# Notes on a nanobody interface with NusB from *Geotoga petraea*

## The target and its site

The target is the transcription antitermination protein NusB from *Geotoga petraea*, shown here as a sequence that may be one domain of it. NusB is a bacterial protein that helps RNA polymerase read through termination signals.

Target sequence: MDISPVREFSFTILFQLNYRELNEEDIEFLIEENSKDAKLDQKSINQSKKYIQDLLSKREEIDNNIKKQLKNWKFERLGFVEKTSLRMGFYELEFKKNVPFKVAIDESIKLTKKYGEEKSIKFVNGLLDRFAKGIYSSNEG

The binder is a nanobody, a single antibody domain that makes contact mainly through three loops, CDR1 to CDR3. Residues are numbered sequentially along each chain as shown.

Starting nanobody: DVQLVESGGGLVQPGGSLRLSCAASESGFFPFDNAWYRQGPGEQRELVAVIQRSGKAWYADSVKGRFTISRDNAKNMVYLLMSNLRPEDTAVYYCNRLGPRPWGQGTQVTVSS

Computed backbone of the complex, before any changes:
Amino acid sequence: MDISPVREFSFTILFQLNYRELNEEDIEFLIEENSKDAKLDQKSINQSKKYIQDLLSKREEIDNNIKKQLKNWKFERLGFVEKTSLRMGFYELEFKKNVPFKVAIDESIKLTKKYGEEKSIKFVNGLLDRFAKGIYSSNEG
Amino acid sequence: DVQLVESGGGLVQPGGSLRLSCAASESGFFPFDNAWYRQGPGEQRELVAVIQRSGKAWYADSVKGRFTISRDNAKNMVYLLMSNLRPEDTAVYYCNRLGPRPWGQGTQVTVSS
Repeated sequence: MDISPVREFSFTILFQLNYRELNEEDIEFLIEENSKDAKLDQKSINQSKKYIQDLLSKREEIDNNIKKQLKNWKFERLGFVEKTSLRMGFYELEFKKNVPFKVAIDESIKLTKKYGEEKSIKFVNGLLDRFAKGIYSSNEG
Repeated sequence: DVQLVESGGGLVQPGGSLRLSCAASESGFFPFDNAWYRQGPGEQRELVAVIQRSGKAWYADSVKGRFTISRDNAKNMVYLLMSNLRPEDTAVYYCNRLGPRPWGQGTQVTVSS
């Protein structure tokens, strides 16, 4: 499975924030501690830092957009794999316009497949696809 | 890779208690916290409790106040003390280090009168 190393490392950090109290100083500690086993070069670690920090600076908007796409599901009932994959996918779809939307969706699906249960894949894909269509299909029909 | 072996399950009446144990290998450590999951009949596996390296714990709302996760650093053991058990706690319980498969065999907990 070909997952972006920067995205995968970022996923492991962002996943932990679901059960850790969110604290700015803890992000640097988590990155440093987790980098020892990630086998990433420093350039990739720095790219992950920037990715994580930017995503978190926009987290409230990202979470609100996820909530808008949820119909009968409460955000708090999402599993941590689903929540993290959705945050990354919604972040990229809305804020990383240089990333093709199919790539953003596919990368989140790869993470969901590696770390989650099989039925979570369809759920995550459905929400990401619906959100992407709302952003892009209004111009194309 | 880290190997995790669960034990301590059994049959217990509502309101009862059990202590589950998880023996963990020291090698191959991965995002670095230990966790208990459970999977009830026909259900998806759900995260129940996490113990961080620091000793801080997190619990799912369904078990807060009834379950306690702990760690014995000297033995590299993780425990789940389950109190005031309910029929809905019936599940196979798995320990893991928060990551992808494989899962162990788990230990069955059955809460029934």

Structures and outcomes alike are computed here; nothing has been measured.

The site is mostly helical. The target's Phe15, Tyr19 and Phe80 give it a greasy, aromatic middle. Around this lie charged residues: Arg20, Asp37, Lys114, Glu117 and Lys119. In the starting model, the binder's Val50, Trp58 and Leu98 cover the middle, Asp33 pairs with Arg20, and Pro100 rests against Lys114 and Tyr115. Each round below mutates the best design so far, the incumbent.

## Around Tyr19: CDR1, CDR2 and CDR3

Round 1 combines tyrosine in place of Arg53 (CDR2) with methionine in place of Leu98 (CDR3). Arg53 only grazes the target's Glu33, while Leu98 sits against Phe15 and Tyr19. The double mutant is a poorer predicted binder, and the incumbent stays. The model finds no placement it can trust, so no new contacts can be read and neither mutation can be singled out.

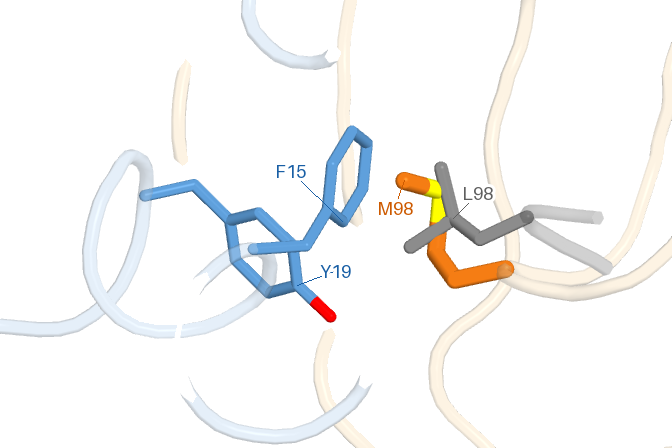
Methionine in place of Leu98, laid onto the earlier design's pose: old side chain gray, new one orange, the target's Phe15 and Tyr19 blue. Each close-up shows one of several predicted models, with close polar atoms joined by dashes; some don't hold up in repeat predictions, and the text doesn't count them.

Round 2 puts lysine in place of Phe32 (CDR1) and phenylalanine in place of Gln52 (CDR2). Phe32 lies on the target's Asn34 and Asp37; Gln52 touches Tyr19 and Arg20 and hydrogen-bonds to Arg20. The pair is predicted to diminish binding greatly and is dropped. Again the modelled complex is too uncertain to show contacts. Phenylalanine cannot replace the glutamine's hydrogen bond, but the pair alone does not show which change matters.

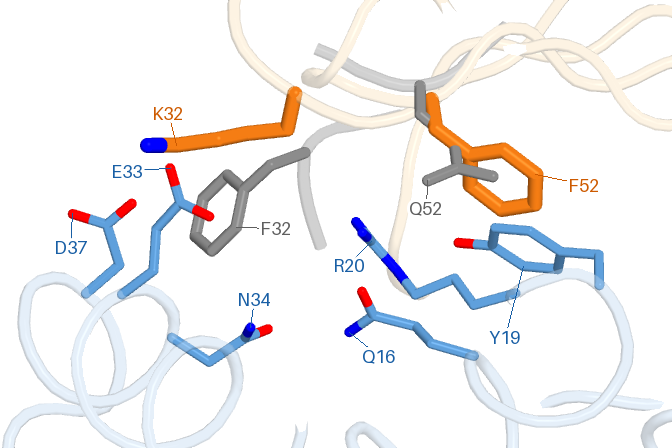
Lysine in place of Phe32 and phenylalanine in place of Gln52, laid onto the earlier pose, near the target's Tyr19, Arg20 and Asp37.

Round 3 is a single mutation, isoleucine in place of Val50 in CDR2, where valine rests on the target's Tyr19. Predicted affinity is essentially unchanged, and the incumbent is kept. Isoleucine also rests on Tyr19, which fits a swap between two similar greasy side chains.

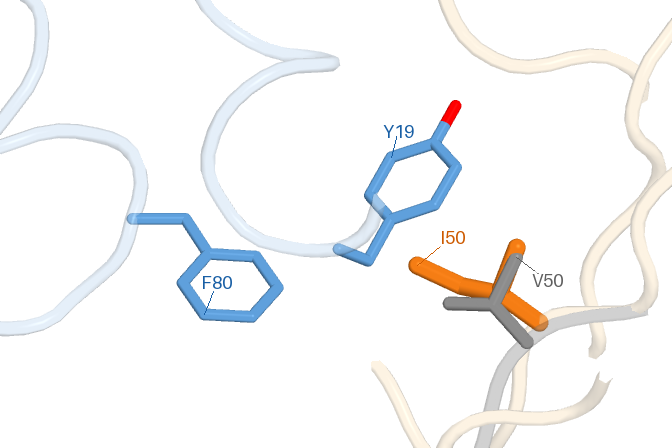
Isoleucine in place of Val50, beside the target's Tyr19 and Phe80.

## The acidic edge: CDR1 and its neighbors

Round 4 tests lysine in place of Phe32 by itself. The phenylalanine covers the target's Asn34 and Asp37. This mutation is expected to enhance affinity, and the lysine variant becomes the incumbent. Lys32 forms a salt bridge with Asp37, a likely reason for the gain, since a positive charge suits an acidic neighbor. The result also casts suspicion on the Gln52 change in round 2, although the two mutations might interact.

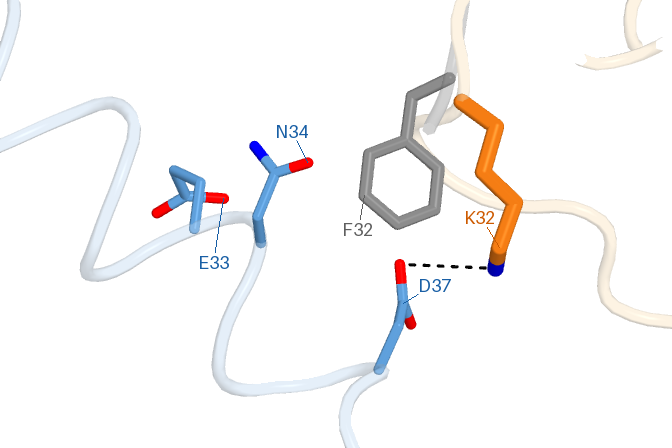
Lysine in place of Phe32, with the target's Glu33, Asn34 and Asp37.

Round 5 places threonine at Asp33 (CDR1) and lysine at Arg53 (CDR2). Asp33 hydrogen-bonds to the target's Tyr19 and forms a salt bridge with Arg20; Arg53 now forms one with Glu33. By the score the double mutant is far inferior, and it is set aside. No reliable pose emerges. Threonine lacks the charge to pair with Arg20, whereas lysine keeps that of Arg53, so the Asp33 change is the likelier culprit, though unproven here.

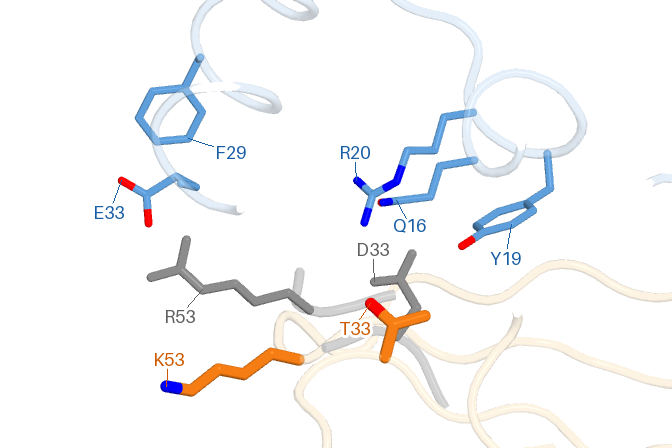
Threonine in place of Asp33 and lysine in place of Arg53, laid onto the earlier pose, near the target's Tyr19, Arg20 and Glu33.

Round 6 joins tryptophan in place of Pro31 (CDR1), which has no steady contact, to arginine in place of Leu98 (CDR3), which covers the target's Phe15 and Tyr19. The pair is predicted to cut binding sharply, and the incumbent remains. Trp31 still finds no steady partner, Arg98 keeps Phe15 but not Tyr19, and Pro100 loses Lys114. A charged side chain probably suits this aromatic pocket poorly, but the two effects are not separated.

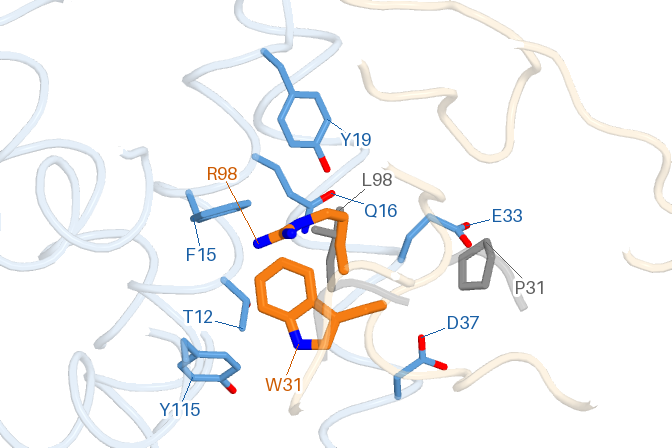
Tryptophan in place of Pro31 and arginine in place of Leu98, with the target's Phe15, Tyr19 and Asp37 among the residues drawn.

## Lys114 and Tyr115: the tip of CDR3

Round 7 pairs glutamine in place of Lys32 with valine in place of Pro100. Lys32 holds its salt bridge with the target's Asp37, and Pro100 touches Lys114 and Tyr115. The outcome is a poorer predicted binder, so neither mutation is carried forward. Gln32 has no steady contact, and Val100 keeps only Tyr115. Losing the positive charge beside Asp37 may contribute, but so may the change at position 100.

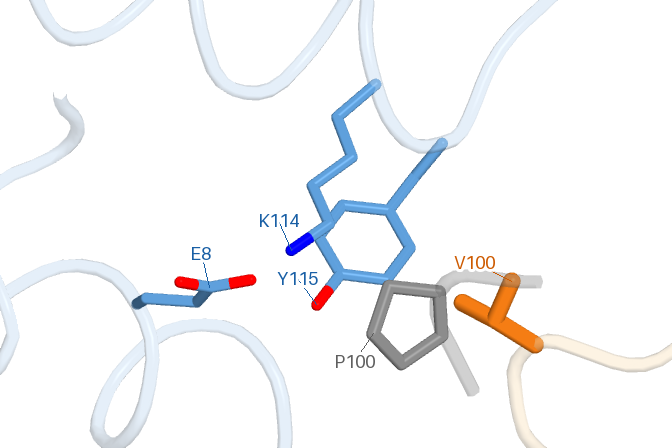
Valine in place of Pro100, near the target's Lys114 and Tyr115.

Round 8 isolates position 100, with arginine in place of the proline that rests on the target's Lys114 and Tyr115. Arginine is expected to reduce affinity, and the incumbent holds. Its side chain has only a fleeting touch on Tyr115; repulsion between its positive charge and that of Lys114 is a plausible cause.

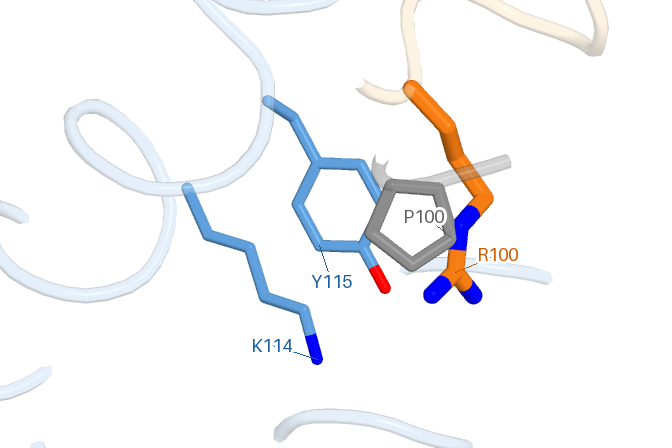
Arginine in place of Pro100, the old binder laid onto the new pose, with the target's Lys114 and Tyr115.

## Tyr19 and Phe80: the CDR2 face

Round 9 puts leucine in place of Trp58, whose broad ring system covers both Tyr19 and Phe80 of the target. Predicted binding falls steeply, and the mutation is rejected. The model no longer settles on a dependable complex. Leucine is greasy too, but smaller and not aromatic, so it probably cannot cover the same two rings as well.

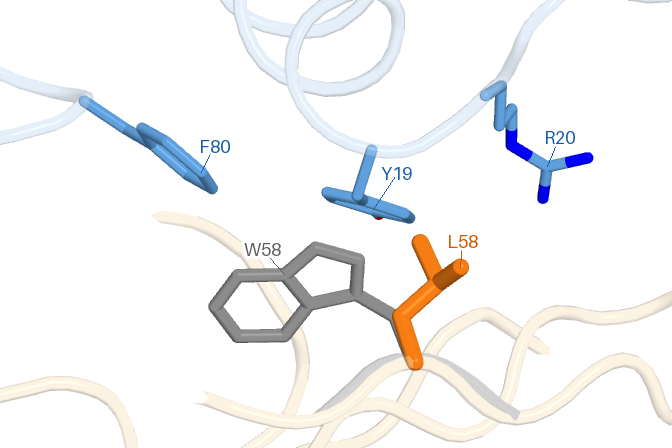
Leucine in place of Trp58, laid onto the earlier pose, near the target's Tyr19, Arg20 and Phe80.

Round 10 combines leucine in place of Phe30 (CDR1), which has no steady contact, with isoleucine in place of Val50, which rests on the target's Tyr19. Together they are predicted to boost binding, and both enter the incumbent. Ile50 now reaches Phe80 as well as Tyr19, while Leu30 touches nothing steadily and Arg53 loses its salt bridge with Glu33. The extra greasy contact may help, but isoleucine alone made no difference in round 3, on an earlier background, so the credit stays undivided.

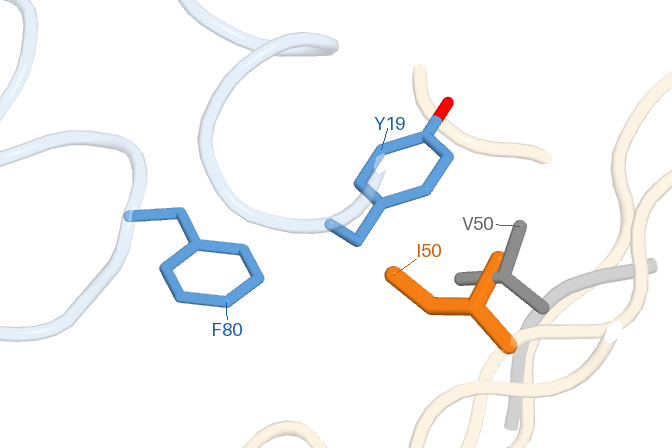
Isoleucine in place of Val50, with the target's Tyr19 and Phe80.

## Phe11 to Tyr115: the CDR3 pocket

Round 11 changes two neighbors in CDR3: leucine in place of Gly99, which just brushes the target's Tyr115, and glycine in place of Pro100, which touches Lys114 and Tyr115. The double mutant is superior by the score and becomes the incumbent. Leu99 nestles among Phe11, Thr12, Phe15 and Tyr115, while Gly100 has no steady contact. Elsewhere, Arg45 gains a salt bridge with Glu117, and Arg101 a hydrogen bond to the backbone of Gly116. Burying a greasy side chain among aromatic ones likely helps, but glycine's share is unknown.

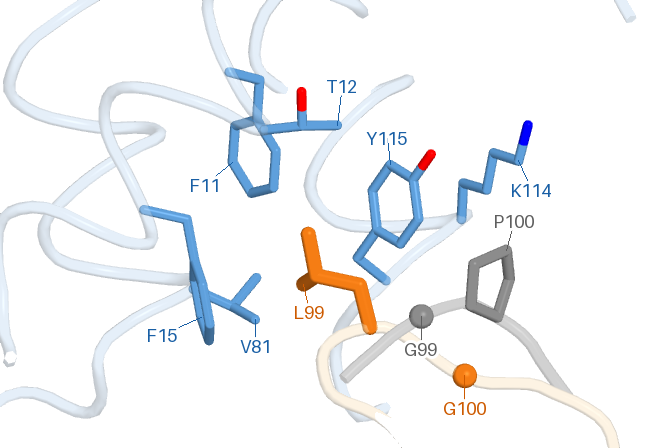
Leucine in place of Gly99 and glycine in place of Pro100, with the target's Phe11, Phe15 and Tyr115 among the residues drawn.

Round 12 probes that new side chain with glutamate in place of Leu99, which fills the pocket of Phe11, Thr12, Phe15 and Tyr115. The variant is a much poorer predicted binder, and leucine stays. Glu99 merely skims Tyr115, in keeping with a charged group being ill suited to a greasy pocket.

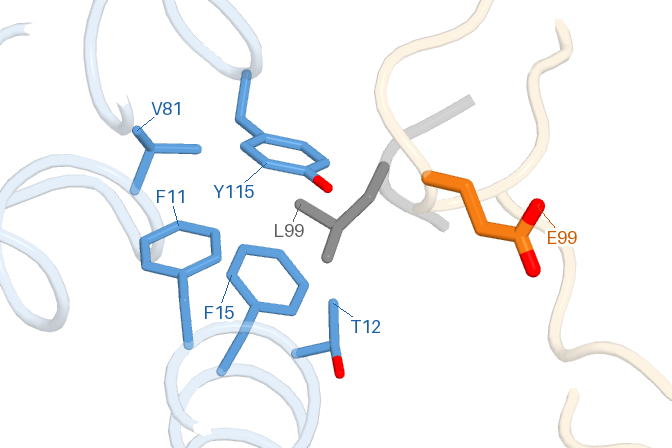
Glutamate in place of Leu99, near the target's Phe11, Thr12, Phe15 and Tyr115.

## Away from the contacts, and back to Arg20

Round 13 introduces lysine in place of Pro31 (CDR1) and isoleucine in place of Ala57 (CDR2), two positions without steady target contact. Binding is predicted to weaken, and the incumbent is unchanged. Neither new side chain gains a contact, so the interface offers no explanation.

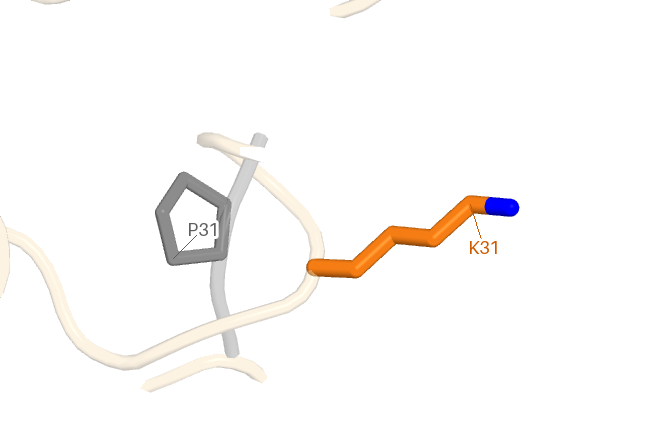
Lysine in place of Pro31, with no target residue close enough to be drawn.

Round 14 sets glycine at Lys32 and threonine at Asp33. Lys32 by now only grazes the target's Glu33 and Asp37; Asp33 still binds Tyr19 and Arg20. The pair is expected to reduce affinity severely and is discarded. The whole pose shifts: Gly32 hydrogen-bonds to Asp37 through its backbone, Thr33 hydrogen-bonds to Asn34, and Arg45 loses Glu117. These new polar contacts evidently do not compensate, and loss of the aspartate's charge is a likely factor.

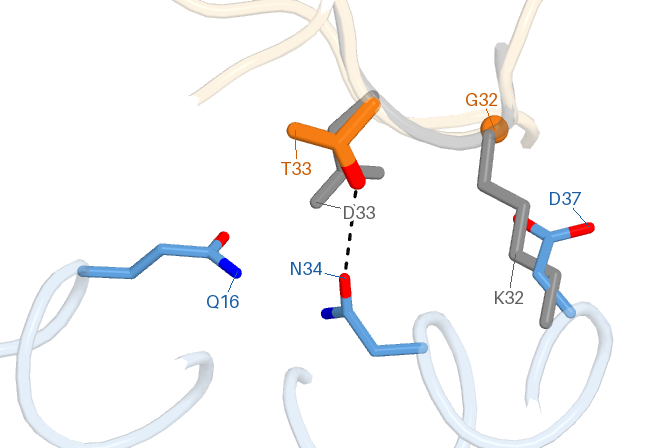
Glycine in place of Lys32 and threonine in place of Asp33, the old binder laid onto the new pose, with the target's Gln16, Asn34 and Asp37.

Round 15 replaces both Leu98, on the target's Phe15 and Tyr19, and Leu99, in the pocket from Phe11 to Tyr115, with isoleucine. The result is inferior by the score, and both leucines remain. The isoleucines touch the same residues as before, but Arg45 loses its salt bridge with Glu117 and Arg101 its hydrogen bond to Gly116. Those polar losses may explain the drop; greasiness alone does not.

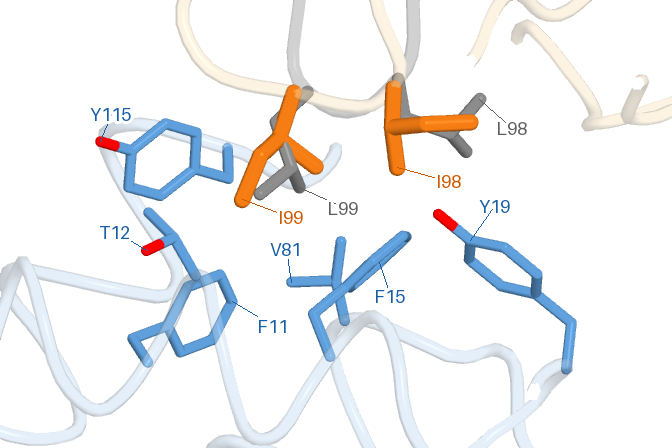
Isoleucine in place of Leu98 and of Leu99, with the target's Phe11, Phe15, Tyr19 and Tyr115 among the residues drawn.

Round 16 tests asparagine in place of Asp33, which hydrogen-bonds to the target's Tyr19 and pairs with Arg20. This single mutation is predicted to diminish binding markedly, and aspartate is retained. Asn33 only brushes Gln16 and Tyr19. Asparagine is similar in size but uncharged, so the lost salt bridge with Arg20 is the probable reason.

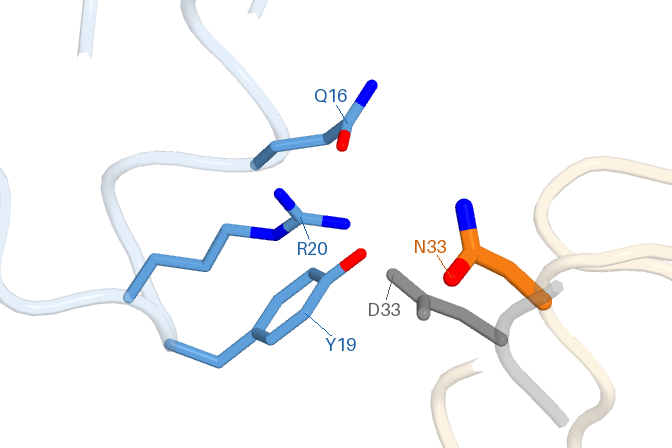
Asparagine in place of Asp33, near the target's Gln16, Tyr19 and Arg20.

## The best design and what the site wants

The best design is the incumbent from round 11, carrying Leu30, Lys32, Ile50, Leu99 and Gly100. It is a far better predicted binder than the start, with a confident modelled interface.

Final nanobody: DVQLVESGGGLVQPGGSLRLSCAASESGFLPKDNAWYRQGPGEQRELVAIIQRSGKAWYADSVKGRFTISRDNAKNMVYLLMSNLRPEDTAVYYCNRLLGRPWGQGTQVTVSS

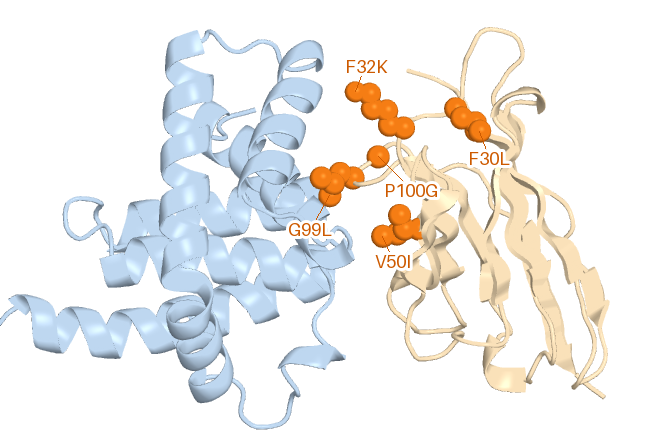
The whole final complex, with the target pale blue, the binder pale orange and the side chains that differ from the start as orange spheres.

The predictions favor a binder that is greasy in the middle and charged at the edges. Trp58 should stay large and aromatic over the target's Tyr19 and Phe80; leucine is not enough. Position 50 accepts valine or isoleucine. At position 99, leucine is favored in the pocket of Phe11, Thr12, Phe15 and Tyr115, and glutamate is best avoided. Leucine also looks best at 98, though every change there came with another mutation.

Asp33 needs its negative charge opposite Arg20: asparagine alone is costly, and threonine fails in both pairs that include it. Lysine at 32 beats phenylalanine beside Asp37, although its contact is weaker in later models. Arg45 and Arg101 appear useful near Glu117 and Gly116, but neither was mutated directly. Gln52 is worth keeping for Arg20, on less certain evidence. At position 100, arginine near Lys114 is disfavored, while glycine is tested only alongside Leu99. Finally, positions without contact are not automatically free to change: both pairs that alter Pro31 score worse, for reasons that remain unresolved.